# Nanobody variants against a Thalassospira DUF7660 protein

The target is a DUF7660 domain-containing protein from Thalassospira.

Target sequence: MGEDELQELAKVITCKEDFIAFLGHLIADGRETPDKWENANALSYIDGMRGYLMDTKEEDSENRSINWPRLAGVMLAARVYE

Starting nanobody, numbered sequentially along the chain: QVQLQESGGGLVQAGGSLRLSCKASGIPLISNTMTWYRQAPGKERELVALILPSGNTGTVDSVKGRFTISRDNVQNTVYLEMNNLKPEDTAVYYCNAFDVSDIRPYWGQGTQVTVSS

Computed backbone of the complex, before any changes:
Amino acid sequence: MGEDELQELAKVITCKEDFIAFLGHLIADGRETPDKWENANALSYIDGMRGYLMDTKEEDSENRSINWPRLAGVMLAARVYE
Amino acid sequence: QVQLQESGGGLVQAGGSLRLSCKASGIPLISNTMTWYRQAPGKERELVALILPSGNTGTVDSVKGRFTISRDNVQNTVYLEMNNLKPEDTAVYYCNAFDVSDIRPYWGQGTQVTVSS
Repeated sequence: MGEDELQELAKVITCKEDFIAFLGHLIADGRETPDKWENANALSYIDGMRGYLMDTKEEDSENRSINWPRLAGVMLAARVYE
Repeated sequence: QVQLQESGGGLVQAGGSLRLSCKASGIPLISNTMTWYRQAPGKERELVALILPSGNTGTVDSVKGRFTISRDNVQNTVYLEMNNLKPEDTAVYYCNAFDVSDIRPYWGQGTQVTVSS
């Protein structure tokens, strides 16, 4: 799946099931085009997320619409979930 | 086994309409991403439209307002309604199902759409 497809998918996510599907597409992209992934291990990927959020600006409405505690909980669970 | 079968292609005059169908077996559509791609001769396969488990849809700018993707979960079928067709829409149209449980795509055989001027 190419970058355009991932960007289009990301635009239209509104629920958990959509996000689960997106995660599957993202995994498939990493498997099919590993050379495009500069942050291909867990810690470097998390550090990339942190850096991107620090360096980019979003509208206040975007920041307020994200359930940051839920997102943090998912990331914590992902360290040990099998 | 997963199978996707496209139908509804054909020859149509510019300005006309077609409705493509993609019937799926072996995979439920409601849990997965369904996508239409197209490939014109000498060009790379390109995204046309997609539908997510929620029913939310996305379409590329070149067909926005003219093409609509939809699905019927009872018939396990996804559709592409194409209106105001143009010669540049001429391509083989492919249905794709992305199986979230296997993290892999499945492809149909494609259906030819030809738009004459």

All structures and effects described here are computed predictions of the interface, not measurements.

## G58K

The binder's G58, in CDR2, only grazes target E8 and V12. The replacement is predicted to leave the complex about as stable as before, so the starting design remains the running best. Lysine rests against E8, but binder L47 and L50 lose that residue and binder Y37 loses target E5, which may cancel any gain.

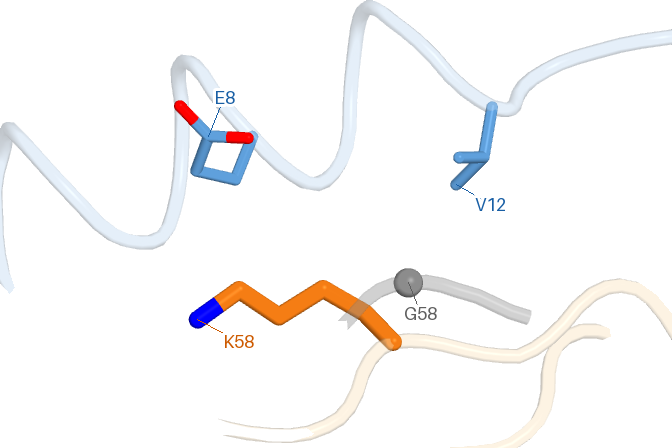
G58K beside target E8 and V12, with the old side chain gray, the new one orange and target residues blue. Dashes in these pictures mark polar contacts in a single prediction; the text counts only contacts that most of the models share.

## L52F + P53Q + N56S + G58S

In CDR2, L52 touches target L9, V12 and D18, and P53 meets E17 and A21. Binder N56 hydrogen-bonds to target T14 and the V12 backbone, while G58 makes little contact.

Relative to the running best, this variant seems to leave predicted complex formation unaffected, and it is not kept. F52 additionally reaches target I13 and A21, and the other new side chains all form hydrogen bonds. Binder S54 and T59 lose their backbone bonds to target D18 and E8, perhaps offsetting these additions.

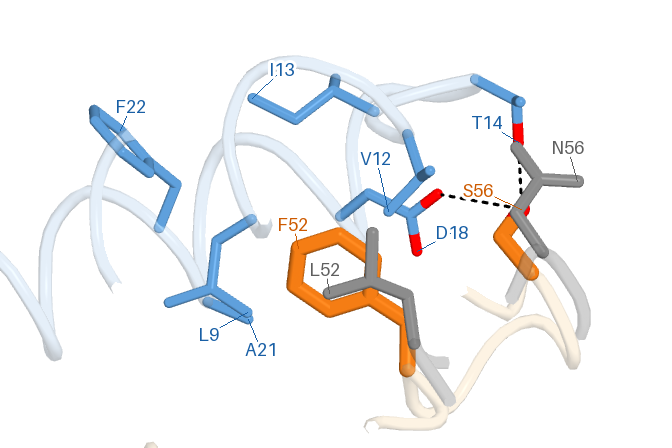
L52F and N56S with target L9, V12, I13, T14, D18, A21 and F22.

## L50N + N56V + G58Y + F98T

Binder L50 lies against target E8 and L9, and F98, in CDR3, covers G24, H25 and A28. N56 and G58 sit by target V12. With these replacements installed, the nanobody is expected to be a far inferior binder, and no reliable placement emerges. Losing two hydrophobic side chains could explain this, though no replacement is isolated.

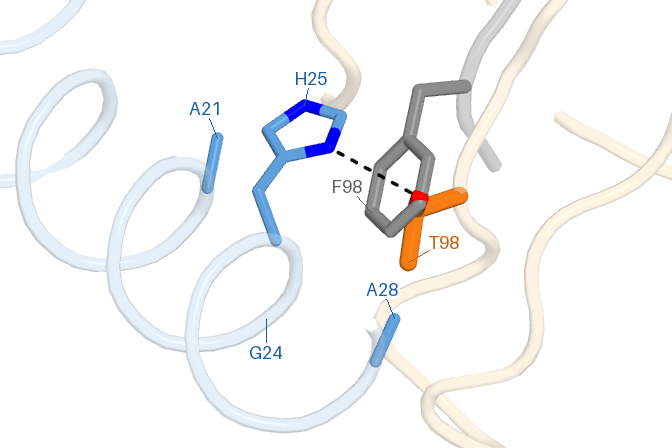
F98T with target A21, G24, H25 and A28.

## L50V

This replacement shortens the binder leucine that touches target E8 and L9. Here predicted binding holds steady, and the running best stands. Valine keeps L9 but gives up E8, as does the backbone bond from binder T59. A smaller hydrophobic group apparently suffices.

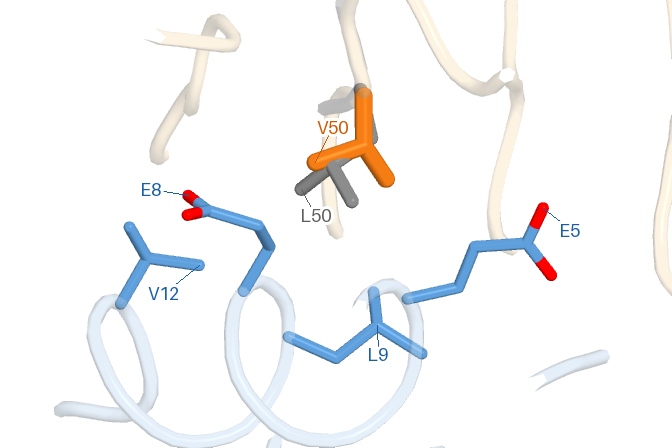
L50V with target E5, E8, L9 and V12.

## P53V + S54Q + G58N + F98I

Binder P53 contacts target E17 and A21, S54 hydrogen-bonds to D18, G58 skims E8 and V12, and F98 spans G24, H25 and A28. Together the replacements are predicted to destabilize the complex severely, leaving its geometry uncertain. Isoleucine may not reproduce the ring's broad contact, but the CDR2 changes could equally be responsible.

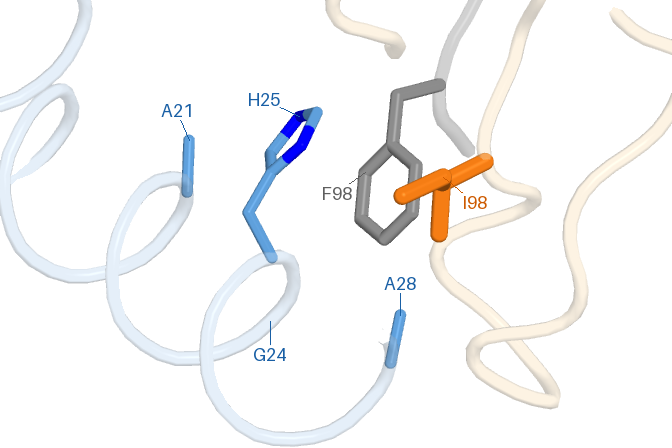
F98I with target A21, G24, H25 and A28.

## T33Q + L50F + V100G + I103G

T33, in CDR1, touches and hydrogen-bonds to target H25, and binder L50 meets E8 and L9. In CDR3, V100 contacts target A21, and I103 contacts G24, I27 and A28.

Against the running best, the modelled variant strongly disfavors complex formation and has no dependable binding mode. The glycines remove hydrophobic surface and may loosen CDR3, while the larger residues may crowd the interface.

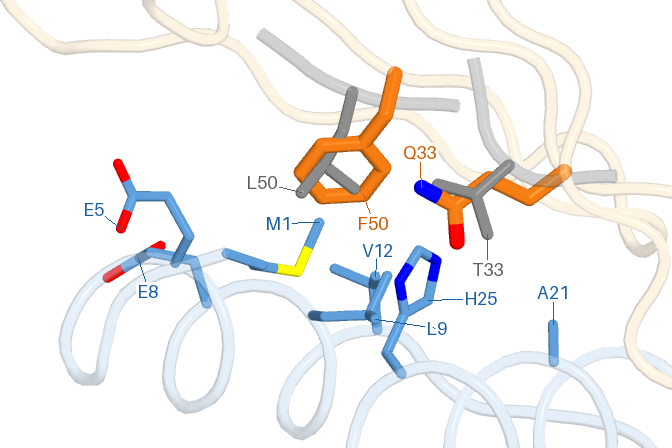
L50F and T33Q with target M1, E5, E8, L9, V12, A21 and H25.

## L52F

The binder leucine against target L9, V12 and D18 now changes alone. With phenylalanine installed, the nanobody is predicted to be a superior binder and becomes the running best.

The ring adds target I13 and A21, plausibly filling this largely hydrophobic patch more fully. Binder L50 gains target V12, V60 gains E8 and N56 bonds to D18, although the S54 and T59 backbone bonds disappear. Its earlier companion replacements may have masked the benefit.

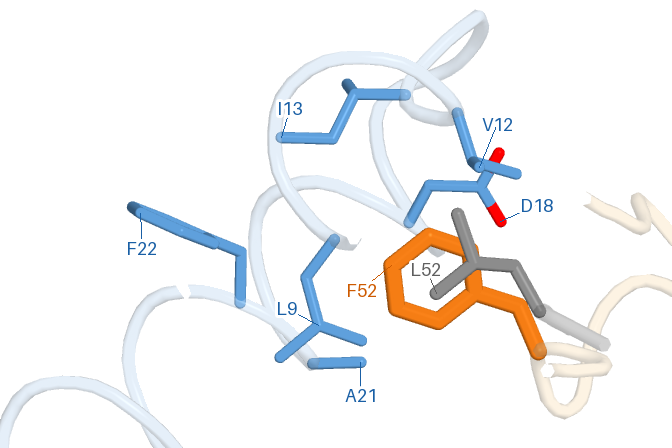
L52F with target L9, V12, I13, D18, A21 and F22.

## S54R + F98K + V100W + I103A

Binder S54 hydrogen-bonds to target D18, while F98, V100 and I103 line the target helix from A21 to A28. Here predicted binding falls sharply, with no trustworthy complex to inspect. Lysine puts a charge on a mostly nonpolar surface and alanine covers less of it, but the individual effects cannot be separated.

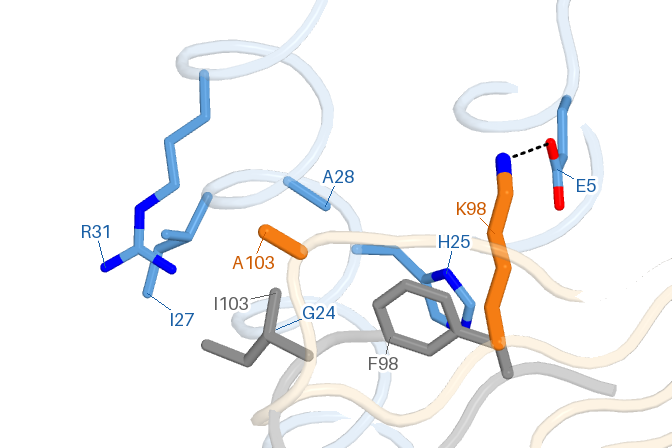
F98K and I103A with target E5, G24, H25, I27, A28 and R31.

## V100I

Binder V100 rests against target A21. The computed stability of the complex is essentially unchanged, and valine stays. Isoleucine touches the same alanine, so its extra carbon seems to find nothing useful. In the framework, Y37 gains a hydrogen bond to target E5 and L47 loses E8.

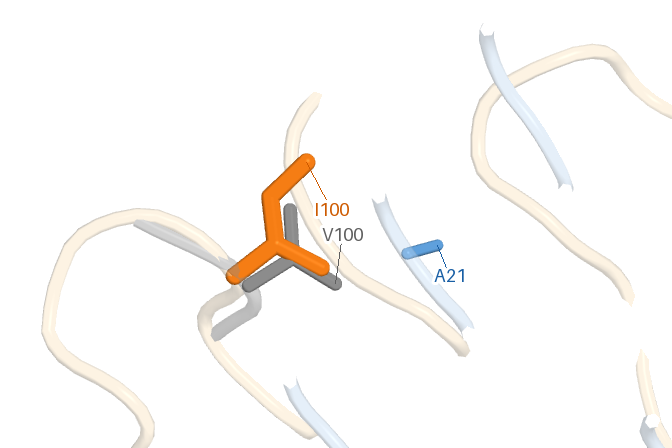
V100I beside target A21.

## T33I + L50Y + S54L + N56Q

Binder T33 hydrogen-bonds to target H25, S54 to D18, and N56 to T14 and D18. Binder L50 touches target E8, L9 and V12. Compared with the running best, this combination seems to strongly disfavor the predicted complex, whose arrangement is unresolved. Two hydrogen-bonding hydroxyls vanish and a bulky ring enters at 50, any of which could contribute.

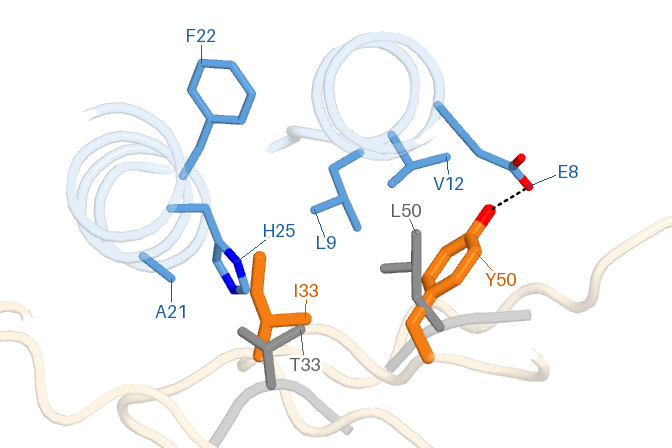
L50Y and T33I with target E8, L9, V12, A21, F22 and H25.

## T57W

T57, in CDR2, just brushes target V12. With tryptophan installed, the nanobody is expected to be an equivalent binder, and the replacement is not kept. Even this large ring hardly reaches V12, suggesting that the side chain points away from the interface.

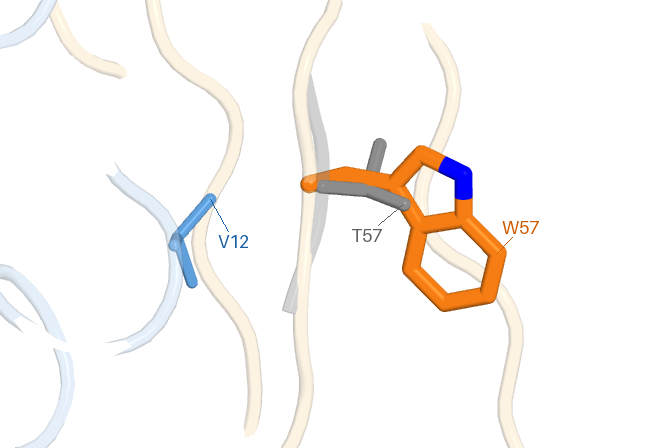
T57W beside target V12.

## P53F

Binder P53 now makes only light contact with target E17 and A21. Here phenylalanine lowers predicted binding, so proline stays. The ring leans against E17 alone. A charged side chain may be a poor partner for it, and CDR2 may miss proline's rigidity.

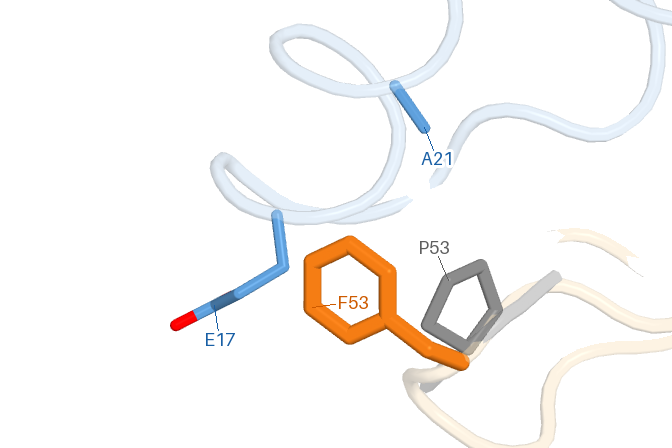
P53F with target E17 and A21.

## L29I + I30S + F52Y + N56S

L29 and I30, in CDR1, have no lasting target contact. Binder F52 covers target L9, V12, I13, D18 and A21, and N56 bonds to T14 and D18. The replacements are predicted to stabilize the complex, and all carry forward into the new running best.

Tyrosine keeps the ring's contacts and adds a hydrogen bond to the target L9 backbone. S56 preserves asparagine's partners, and the CDR1 pair stays off the target. The new bond may help, but so might indirect changes in loop shape.

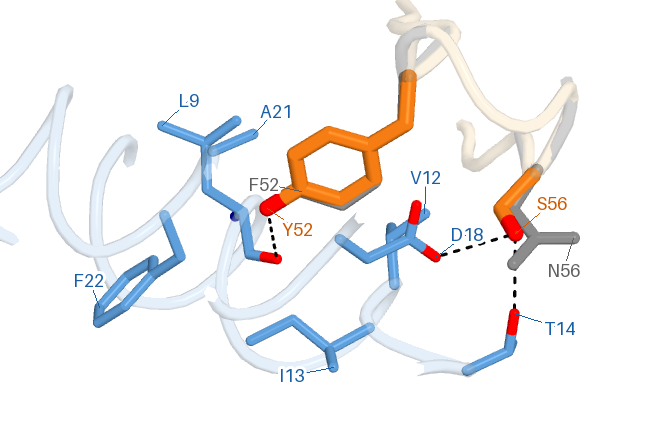
F52Y and N56S with target L9, V12, I13, T14, D18, A21 and F22.

## T33N

Binder T33 both nestles against target H25 and hydrogen-bonds to it. Relative to the running best, asparagine seems to disfavor modelled complex formation by a wide margin. The bond survives, but the close packing goes, and binder L47 loses target E8. Threonine's compact, branched shape probably matters alongside its polarity.

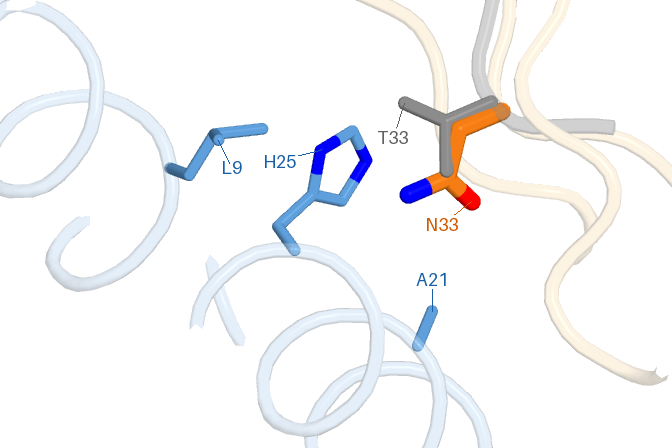
T33N with target L9, A21 and H25.

## L50I + Y52N + P53V + F98S

Binder L50 and Y52 cover the patch around target L9 and V12, P53 grazes E17, and F98 lies across G24, H25 and A28. This variant is expected to be a much inferior binder and cannot be placed reliably. Exchanging both aromatic rings for small polar groups plausibly strips too much nonpolar contact.

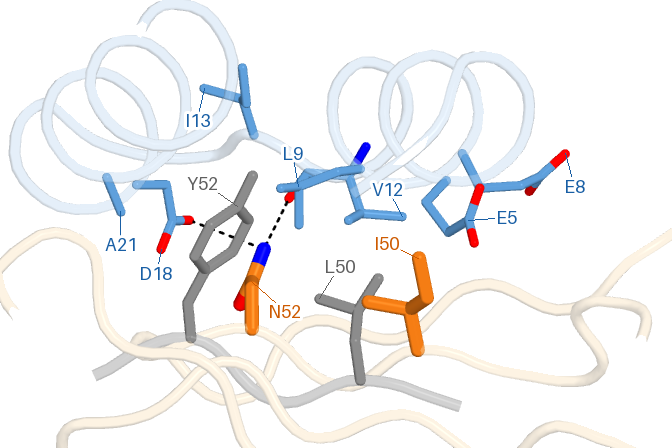
Y52N and L50I with target E5, E8, L9, V12, I13, D18 and A21.

## Y52L + D99E + D102T + P105T

Binder Y52 bonds to the target L9 backbone and touches L9, V12, I13, D18 and A21. D99, D102 and P105, in CDR3, make no persistent target contact. Here the replacements raise predicted binding, and the variant becomes the running best.

Leucine gives up the bond and A21, which binder P53 now touches along with E17. Binder S54 gains a bond to target T14, while S56 loses its bonds to T14 and D18. The new CDR3 residues remain off the target, so contacts do not readily explain the gain. Since leucine trailed phenylalanine earlier, a change in CDR3 shape or reduced negative charge near this acidic target may contribute.

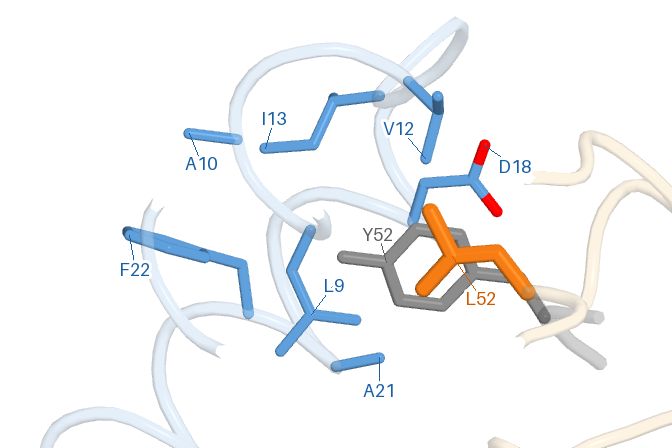
Y52L with target L9, A10, V12, I13, D18, A21 and F22.

## F98Y

Binder F98 sits against target G24, H25 and A28. Adding a hydroxyl is predicted to destabilize the complex greatly, so phenylalanine stays. Tyrosine bonds to the backbone of G24 and H25 but loses A28, and binder L52 loses target I13. Accommodating the hydroxyl probably shifts the ring at a cost the bonds do not repay.

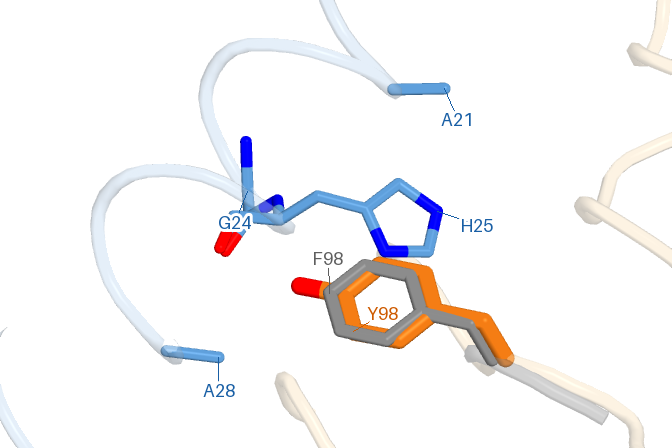
F98Y with target A21, G24, H25 and A28.

## L50R

Binder L50 contacts target E8 and L9. Relative to the running best, arginine seems to heavily disfavor the predicted complex. It keeps L9 and forms a salt bridge and a backbone hydrogen bond with target E5, but binder L47 and T59 lose their contacts with E8. Burying a long, charged side chain here likely costs more than the pairing returns.

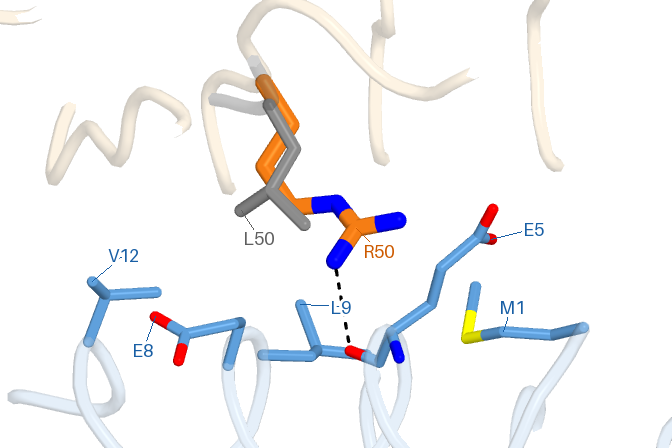
L50R with target M1, E5, E8, L9 and V12.

## The final design and what the target favors

The overall best design is: QVQLQESGGGLVQAGGSLRLSCKASGIPISSNTMTWYRQAPGKERELVALILPSGSTGTVDSVKGRFTISRDNVQNTVYLEMNNLKPEDTAVYYCNAFEVSTIRTYWGQGTQVTVSS

It carries L29I + I30S + N56S + D99E + D102T + P105T, with position 52 back at leucine. It is predicted to bind far better than the starting design, though confidence in its interface is moderate.

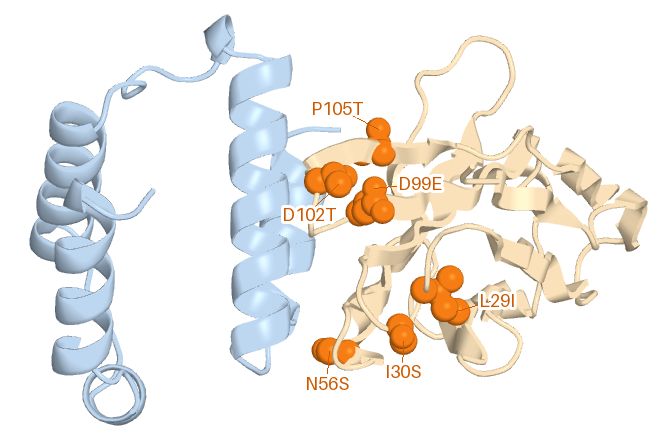
The final complex, with the target pale blue, the binder pale orange and side chains that differ from the start as orange spheres.

The predictions favor close hydrophobic packing against two stretches of the target. Over target L9, V12 and I13, binder position 50 suits leucine or valine, and 52 suits leucine, phenylalanine or tyrosine, depending on context. Along the target's A21 to A28 stretch, they favor phenylalanine at binder 98 and threonine at 33, both against H25, with valine or isoleucine at 100. Binder I103 extends this surface, although it is never varied alone.

Around these patches, the favored design keeps proline at 53 and small hydrogen-bonding residues at 54 and 56, near target V12, T14 and D18. Framework Y37 and L47 and the T59 backbone meet target E5 and E8. Added bulk at binder 57 or 58 brings no predicted gain.

The predictions argue against a ring at 53 and against trading fit for polar bonds: T33N, F98Y and L50R all hydrogen-bond to the target, yet all fare much worse.